# Nanobody mutations against a PASTA domain-containing protein

The target was a PASTA domain-containing protein from Sciscionella.

Target sequence: MSHDDRVEVPDVTGLGAVEACGAVRAAGLSPRGPQHAPEPIDGTIIQQDPAPGVSVNIGNDVTLWSDNGRAAQEVLDPDLSTATAPMT

Starting nanobody, numbered sequentially along the chain: DVQLVESGGGLVQPGGSLRLSCAASESIAGVLLMAWYRQGPGEQRELVAVILTNGGTDYADSVKGRFTISRDNAKNMVYLLMSNLRPEDTAVYYCNRSPYGPWGQGTQVTVSS

Folding the sequences together gives this model.
């Protein structure tokens, strides 16, 4: 059986960065920041890639986006912050 | 809400061992992540170990190779086997599934000669 070489990506959105990275490693995967940056160390994970439940090879990278302890609107795309017209 | 009760702490000499227990009031079989945290004197609470539903584990570097987390879903228990204890492992130990609480009373581990 080849399932020993494949694991499902855990759903770590909503976890603190340290817990999320721990869960990713515990699943046999490698946590990273975007663009091969180091894994996040603070804040809450707001996005991940690959998506939860995707089957990948052991050791595969999981990219994690953290809010770094900032409000979610400040971390997300400027379009979320445009609820209050960002350049006025 | 799931209540979590820690036990098994105590006074132990350096190099000694302890096994901590965490009893959950409800089923933990569907809970992806269970974890042990600790908070030493004057320190922030830090993650020590995690265990996933499928048995996968990860550890803080400071305890890797000395501590072992396990879970028994049938008994709604999580355990932390601590070996080769050091004075710096002195802390109140908590189990939880979230860094945001609620937190139980914890169980005190004191490593001293």
């Amino acid at each position: 059986m080849s399932h020993d070489d494949r694991v499902e990506v855990p759903d770590v959105t909503g976890l603190g960065a340290v817990e999320a990275c721990g869960a990713v490693r515990a699943a046999g995967l490698s946590p990273r920041g975007p663009q091969h940056a180091p894994e996040p160390i603070d804040g809450t994970i707001i996005q991940q890639d690959p998506a939860p439940g995707v089957s990948v090879n052991i050791g595969n990278d999981v990219t994690l986006w953290s809010d770094n302890g900032r409000a979610a609107q400040e971390v997300l795309d400027p379009d979320l912050s445009t609820a209050t017209a960002p350049m006025t | 809400d799931v209540q979590l009760v820690e036990s098994g702490g105590g006074l132990v000499q350096p190099g000694g061992s302890l096994r901590l227990s965490c009893a959950a009031s409800e089923s933990i079989a569907g809970v992806l992540l269970m974890a042990w945290y600790r908070q030493g004197p004057g320190e922030q609470r830090e993650l020590v170990a995690v265990i996933l539903t499928n048995g996968g584990t990860d550890y803080a570097d400071s305890v890797k190779g000395r501590f072992t987390i396990s879970r028994d879903n049938a008994k709604n228990m999580v355990y932390l086997l601590m070996s080769n204890l050091r004075p710096e492992d002195t802390a109140v130990y908590y189990c939880n599934r979230s860094p945001y609480g609620p937190w139980g009373q914890g169980t005190q581990v004191t490593v001293s000669s």

All structures and binding outcomes described here were predicted by computation, and none was measured in an experiment.

## Round 1: L52M

L52M, in the nanobody's CDR2, was far inferior to the starting design by the score. The leucine had rested against target A23, A26 and A27, a helical patch of small nonpolar side chains. With methionine, the nanobody could not be placed reliably. A shallow alanine surface may suit a compact, branched side chain better than a long, flexible one.

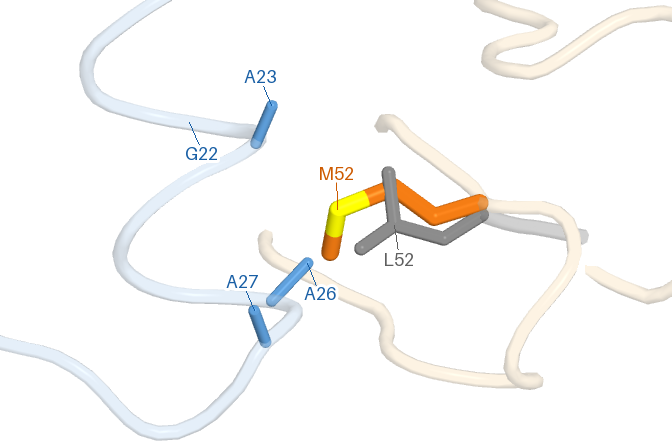
L52M overlaid on the earlier pose near target G22, A23, A26 and A27, with the old side chain gray, the new one orange and target residues blue. Each close-up shows one of several predicted models, with close polar atoms joined by dashes; some don't hold up in repeat predictions, and the text doesn't count them.

## Round 2: L33W, L52H and D58N

Together, L33W, L52H and D58N proved far inferior to the incumbent, still the starting design. L33, in CDR1, had touched target A23, and L52 had covered the alanine patch. D58, in CDR2, had lain against target G22, R25 and A26, forming a salt bridge with R25. No dependable pose emerged. Added bulk, added polarity and the lost charge could each have contributed.

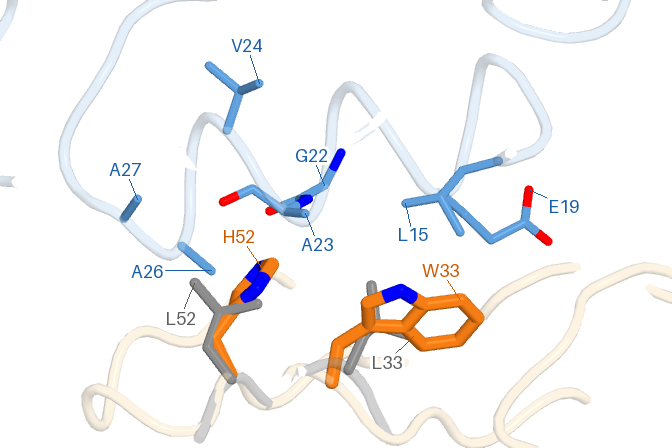
L33W and L52H overlaid on the earlier pose, with target residues including E19, A23, A26 and A27.

## Round 3: V50R

The score judged V50R, in CDR2, far inferior. The valine had sat against target G22, where the absence of a side chain lets a partner come close to the helix backbone. Arginine left the binding mode uncertain, probably because so close an approach offers little room for a long, charged group.

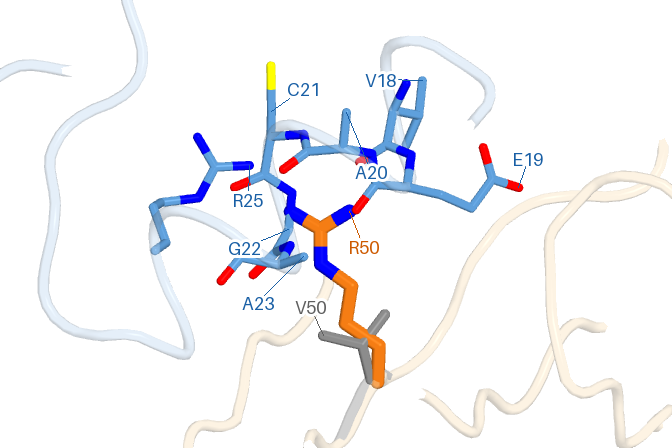
V50R overlaid on the earlier pose beside target E19, G22, A23 and R25.

## Round 4: D58Y

D58Y was inferior by a wide margin, and no credible complex was predicted. Tyrosine removed the negative charge that had paired with target R25 and brought a large ring to the contact with target G22 and A26. Either change could explain the result.

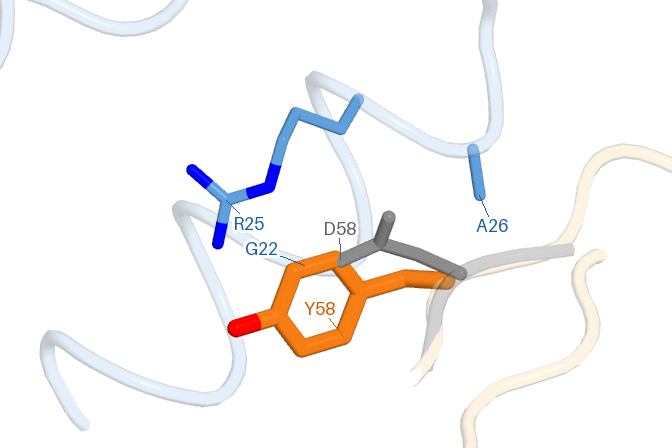
D58Y overlaid on the earlier pose next to target G22, R25 and A26.

## Round 5: G101N

G101N, in CDR3, was superior by the score and became the incumbent. Neither glycine nor asparagine made a persistent contact with the target, so the contacts did not explain the gain. Asparagine allows fewer backbone conformations and may have steadied the loop.

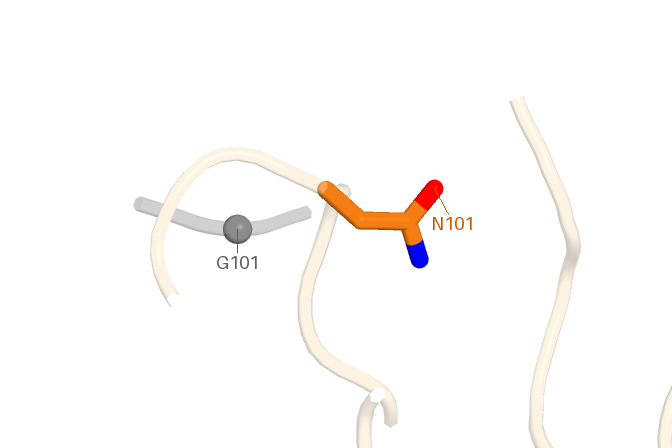
G101N in close-up, with no target residue near enough to be drawn.

## Round 6: L33R

With L33R, the design was far inferior to the new incumbent. Leucine had provided a nonpolar contact with target A23, whereas arginine yielded no trustworthy pose. The acidic target E19 lay nearby, but a possible charge partner was apparently not enough to accommodate this long, polar side chain.

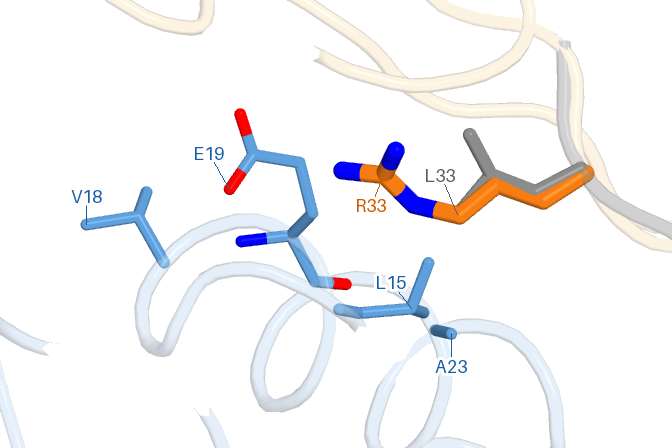
L33R overlaid on the earlier pose among target L15, V18, E19 and A23.

## Round 7: L33G

L33G also came out far inferior by the score. Glycine removed the side chain that had met target A23, and the nanobody's placement became uncertain. Since both lengthening and removing this side chain cost heavily, the site seemed to need moderate nonpolar bulk.

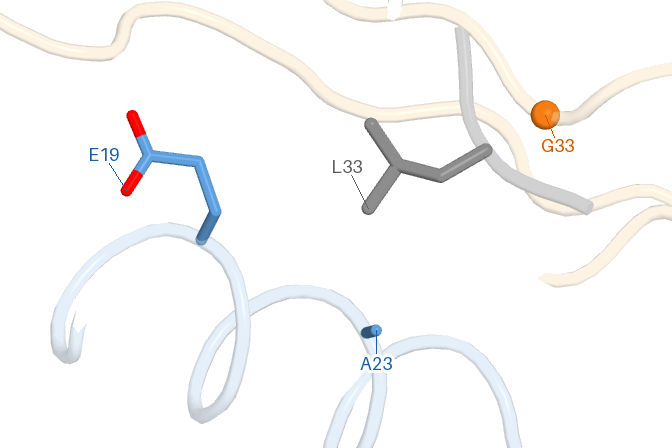
L33G overlaid on the earlier pose near target E19 and A23.

## Round 8: G30S, P99N and Y100K

The combination of G30S, P99N and Y100K was superior by the score, and all three mutations were carried forward. Position 30, in CDR1, made no lasting target contact before or after. In CDR3, P99 had leaned on target E19, which N99 only grazed. Y100 had contacted target L15 and hydrogen-bonded to target T44, while K100 had no stable partner.

The design thus improved while losing contacts, which showed that the tyrosine's interactions were dispensable in this combination. A change in loop shape may have helped, but this round could not single out one mutation.

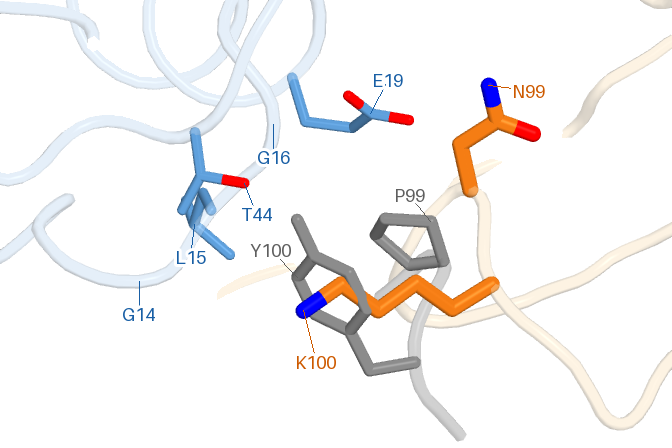
Y100K and P99N with target G14, L15, G16, E19 and T44.

## Round 9: N99P

Restoring proline through N99P made the design far inferior to the incumbent. Asparagine's light touch on target E19 gave way to a complex that could not be modelled with confidence. Proline had been tolerated earlier, so its effect evidently depended on the rest of the nanobody. With S30 and K100 present, its rigid ring or lack of a backbone NH may have become a liability.

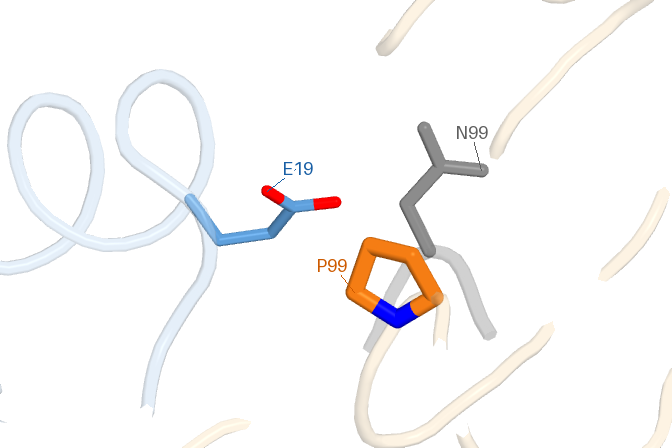
N99P overlaid on the earlier pose beside target E19.

## Round 10: V50Y

By the score, V50Y was markedly inferior. Valine's contact with target G22 was lost to an unresolved binding mode. Tyrosine and arginine differ chemically but are both much larger than valine, making limited space the simplest explanation for both results.

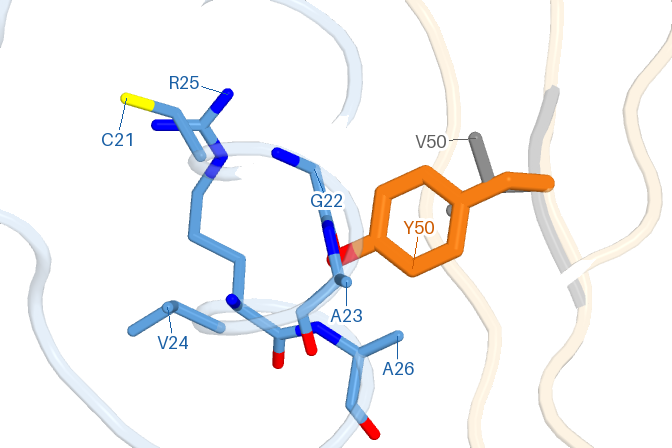
V50Y overlaid on the earlier pose near target G22, A23, R25 and A26.

## Round 11: L52I

L52I gave a design superior by the score, which took over as the incumbent. Isoleucine met the same target residues as leucine: A23, A26 and A27. It has the same size but branches closer to the backbone, and may have fitted the shallow patch more snugly or moved less. That reading also agreed with the poor result for flexible methionine.

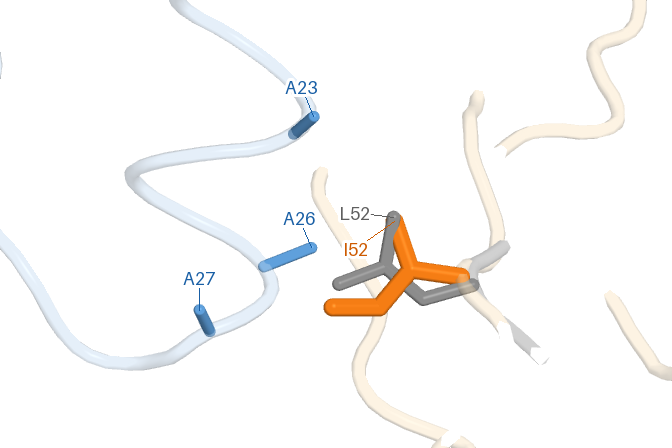
L52I against target A23, A26 and A27.

## Round 12: G56V

The CDR2 mutation G56V was far inferior by the score. Glycine had only brushed target A26, yet valine left no convincing pose. A branched side chain may have crowded the target helix or strained a loop conformation that glycine adopts easily.

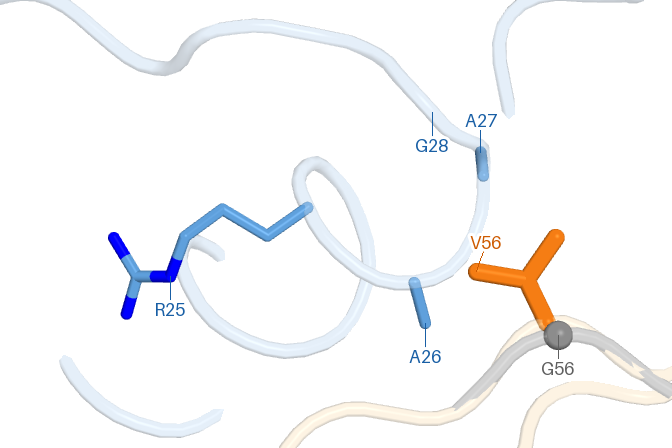
G56V overlaid on the earlier pose near target R25, A26, A27 and G28.

## Round 13: G56W, T57F and N99Y

G56W, T57F and N99Y together were greatly inferior to the incumbent. G56 and T57 had both skimmed target A26, and in this incumbent the backbone of N99 hydrogen-bonded to target E19. With three aromatic replacements, no reliable placement was found. Crowding was plausible, although it could not be traced to one site.

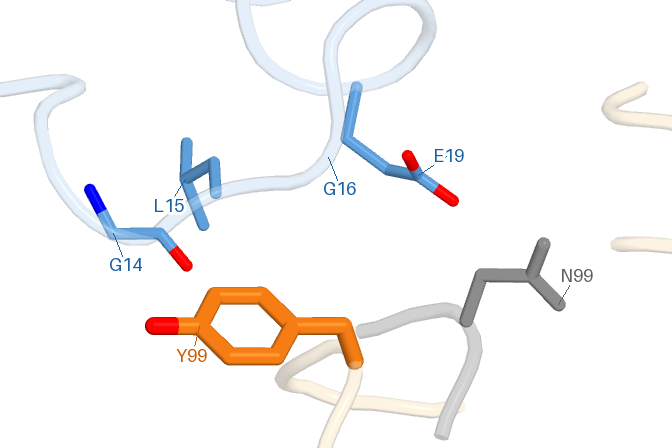
N99Y overlaid on the earlier pose with target G14, L15, G16 and E19.

## Round 14: L32D, L33Y and R97K

The score rated the set of L32D, L33Y and R97K far inferior. In CDR1, L32 had rested on P10 in a target loop, whereas D32 put a negative charge close to target D11. Y33 kept the contacts that L33 now made with target E19 and A23, and also reached target L15. In CDR3, K97 grazed target L15 just as R97 had. Nanobody N99 exchanged its backbone hydrogen bond to target E19 for another hydrogen bond and closer packing with that residue.

Repulsion between the two aspartates, with the loss of a nonpolar contact, was a plausible cause, but no variant isolated it.

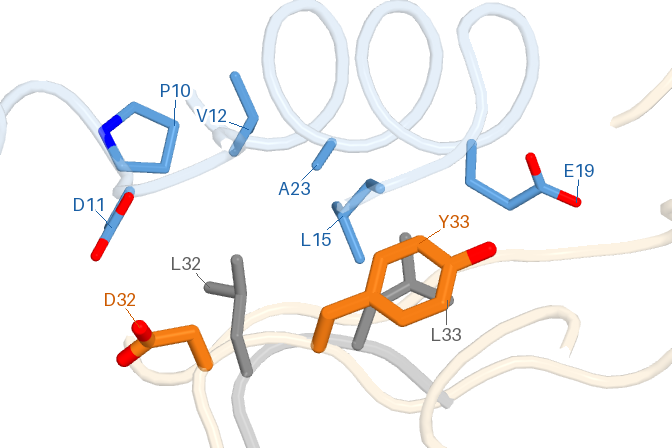
L33Y and L32D with target residues including P10, D11, L15, E19 and A23.

## Round 15: I52L, D58A and N99G

Combining I52L, D58A and N99G produced a far inferior design by the score. The pose shifted, and L52 reached only target A27. A58 retained target A26 but lost G22 and the salt bridge to R25. G99 lost the hydrogen bond to target E19 and merely brushed target G14, while nanobody L33 also parted from E19.

Leucine at 52 had covered all three alanines in earlier designs, so its reduced reach probably reflected the shift. Losing polar anchors at both ends of the helical patch may have let the nanobody slide.

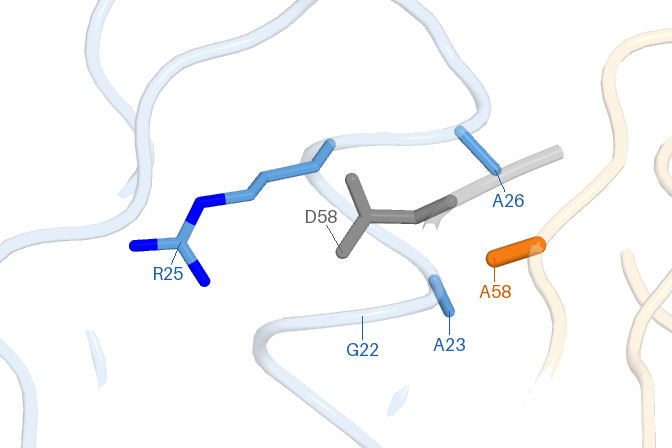
D58A beside target G22, A23, R25 and A26.

## Round 16: L33W, D58R and N99Q

L33W, D58R and N99Q were jointly far inferior by the score, with no well-defined complex. Tryptophan enlarged the residue that had met target E19 and A23. Arginine replaced the acidic partner of target R25 with a like charge, and glutamine lengthened the residue whose backbone had bonded to target E19. The charge reversal was a likely contributor, though the effects could not be separated.

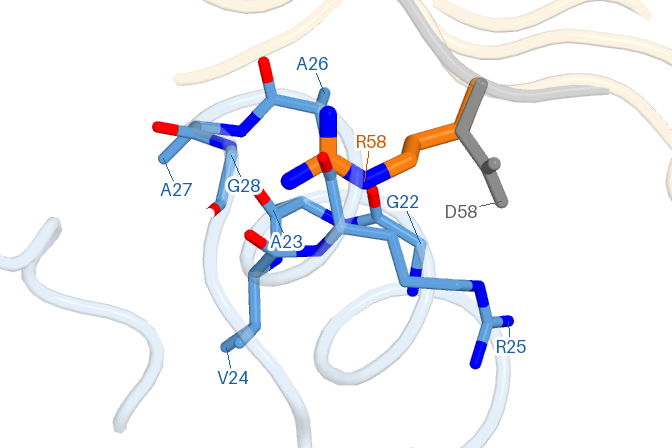
D58R overlaid on the earlier pose, with target residues including G22, R25 and A26.

## Round 17: G56N

G56N was inferior to the incumbent by a large margin. Where glycine had made only glancing contact with target A26, asparagine settled against it and hydrogen-bonded to its backbone. These added contacts did not explain the decline. As with valine, the cost may have lain in the CDR2 conformation or in fitting any side chain so close to the helix.

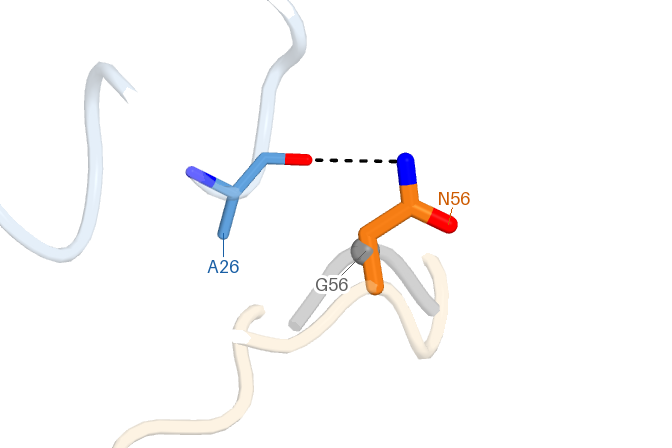
G56N next to target A26.

## The resulting design

The best design overall was the incumbent from round 11, carrying G30S, L52I, P99N, Y100K and G101N. It was far superior to the starting nanobody by the score, and its interface was predicted with confidence.

Final sequence: DVQLVESGGGLVQPGGSLRLSCAASESIASVLLMAWYRQGPGEQRELVAVIITNGGTDYADSVKGRFTISRDNAKNMVYLLMSNLRPEDTAVYYCNRSNKNPWGQGTQVTVSS

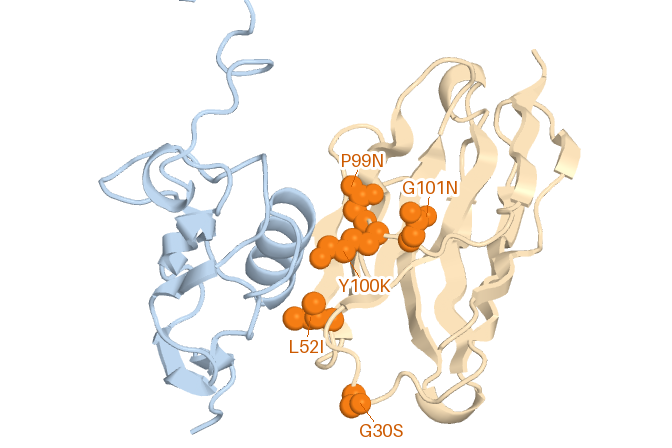
The whole final complex, with the target pale blue, the nanobody pale orange and the side chains that differ from the start as orange spheres.

## What the predictions favored

The modelled interface centered on a target helix whose middle, G22, A23, A26 and A27, offered only small residues. The predictions favored compact aliphatic partners on the nanobody: leucine at 33 against target E19 and A23, valine at 50 over G22, and isoleucine at 52 across the three alanines. Nanobody L32 and framework L47 extended this surface to target P10 and V18.

Polar anchors flanked that core. The preferred residue at nanobody position 58 was aspartate, paired with target R25. Target E19 made hydrogen bonds with framework Y37 and the backbone of CDR3 N99, where asparagine was favored over proline in the remodelled loop. Y37 and L47 were never varied, so their importance rested on modelled contacts alone. S30, K100 and N101 were retained without steady target contacts.

The predictions argued against large side chains at nanobody position 50, arginine or glycine at 33, methionine at 52, and replacing G56 even to gain a hydrogen bond. Combined mutations also suggested avoiding an acid near target D11 or a base facing target R25. Overall, a close fit to the helix between its two charged anchors was favored over added bulk or extra contacts.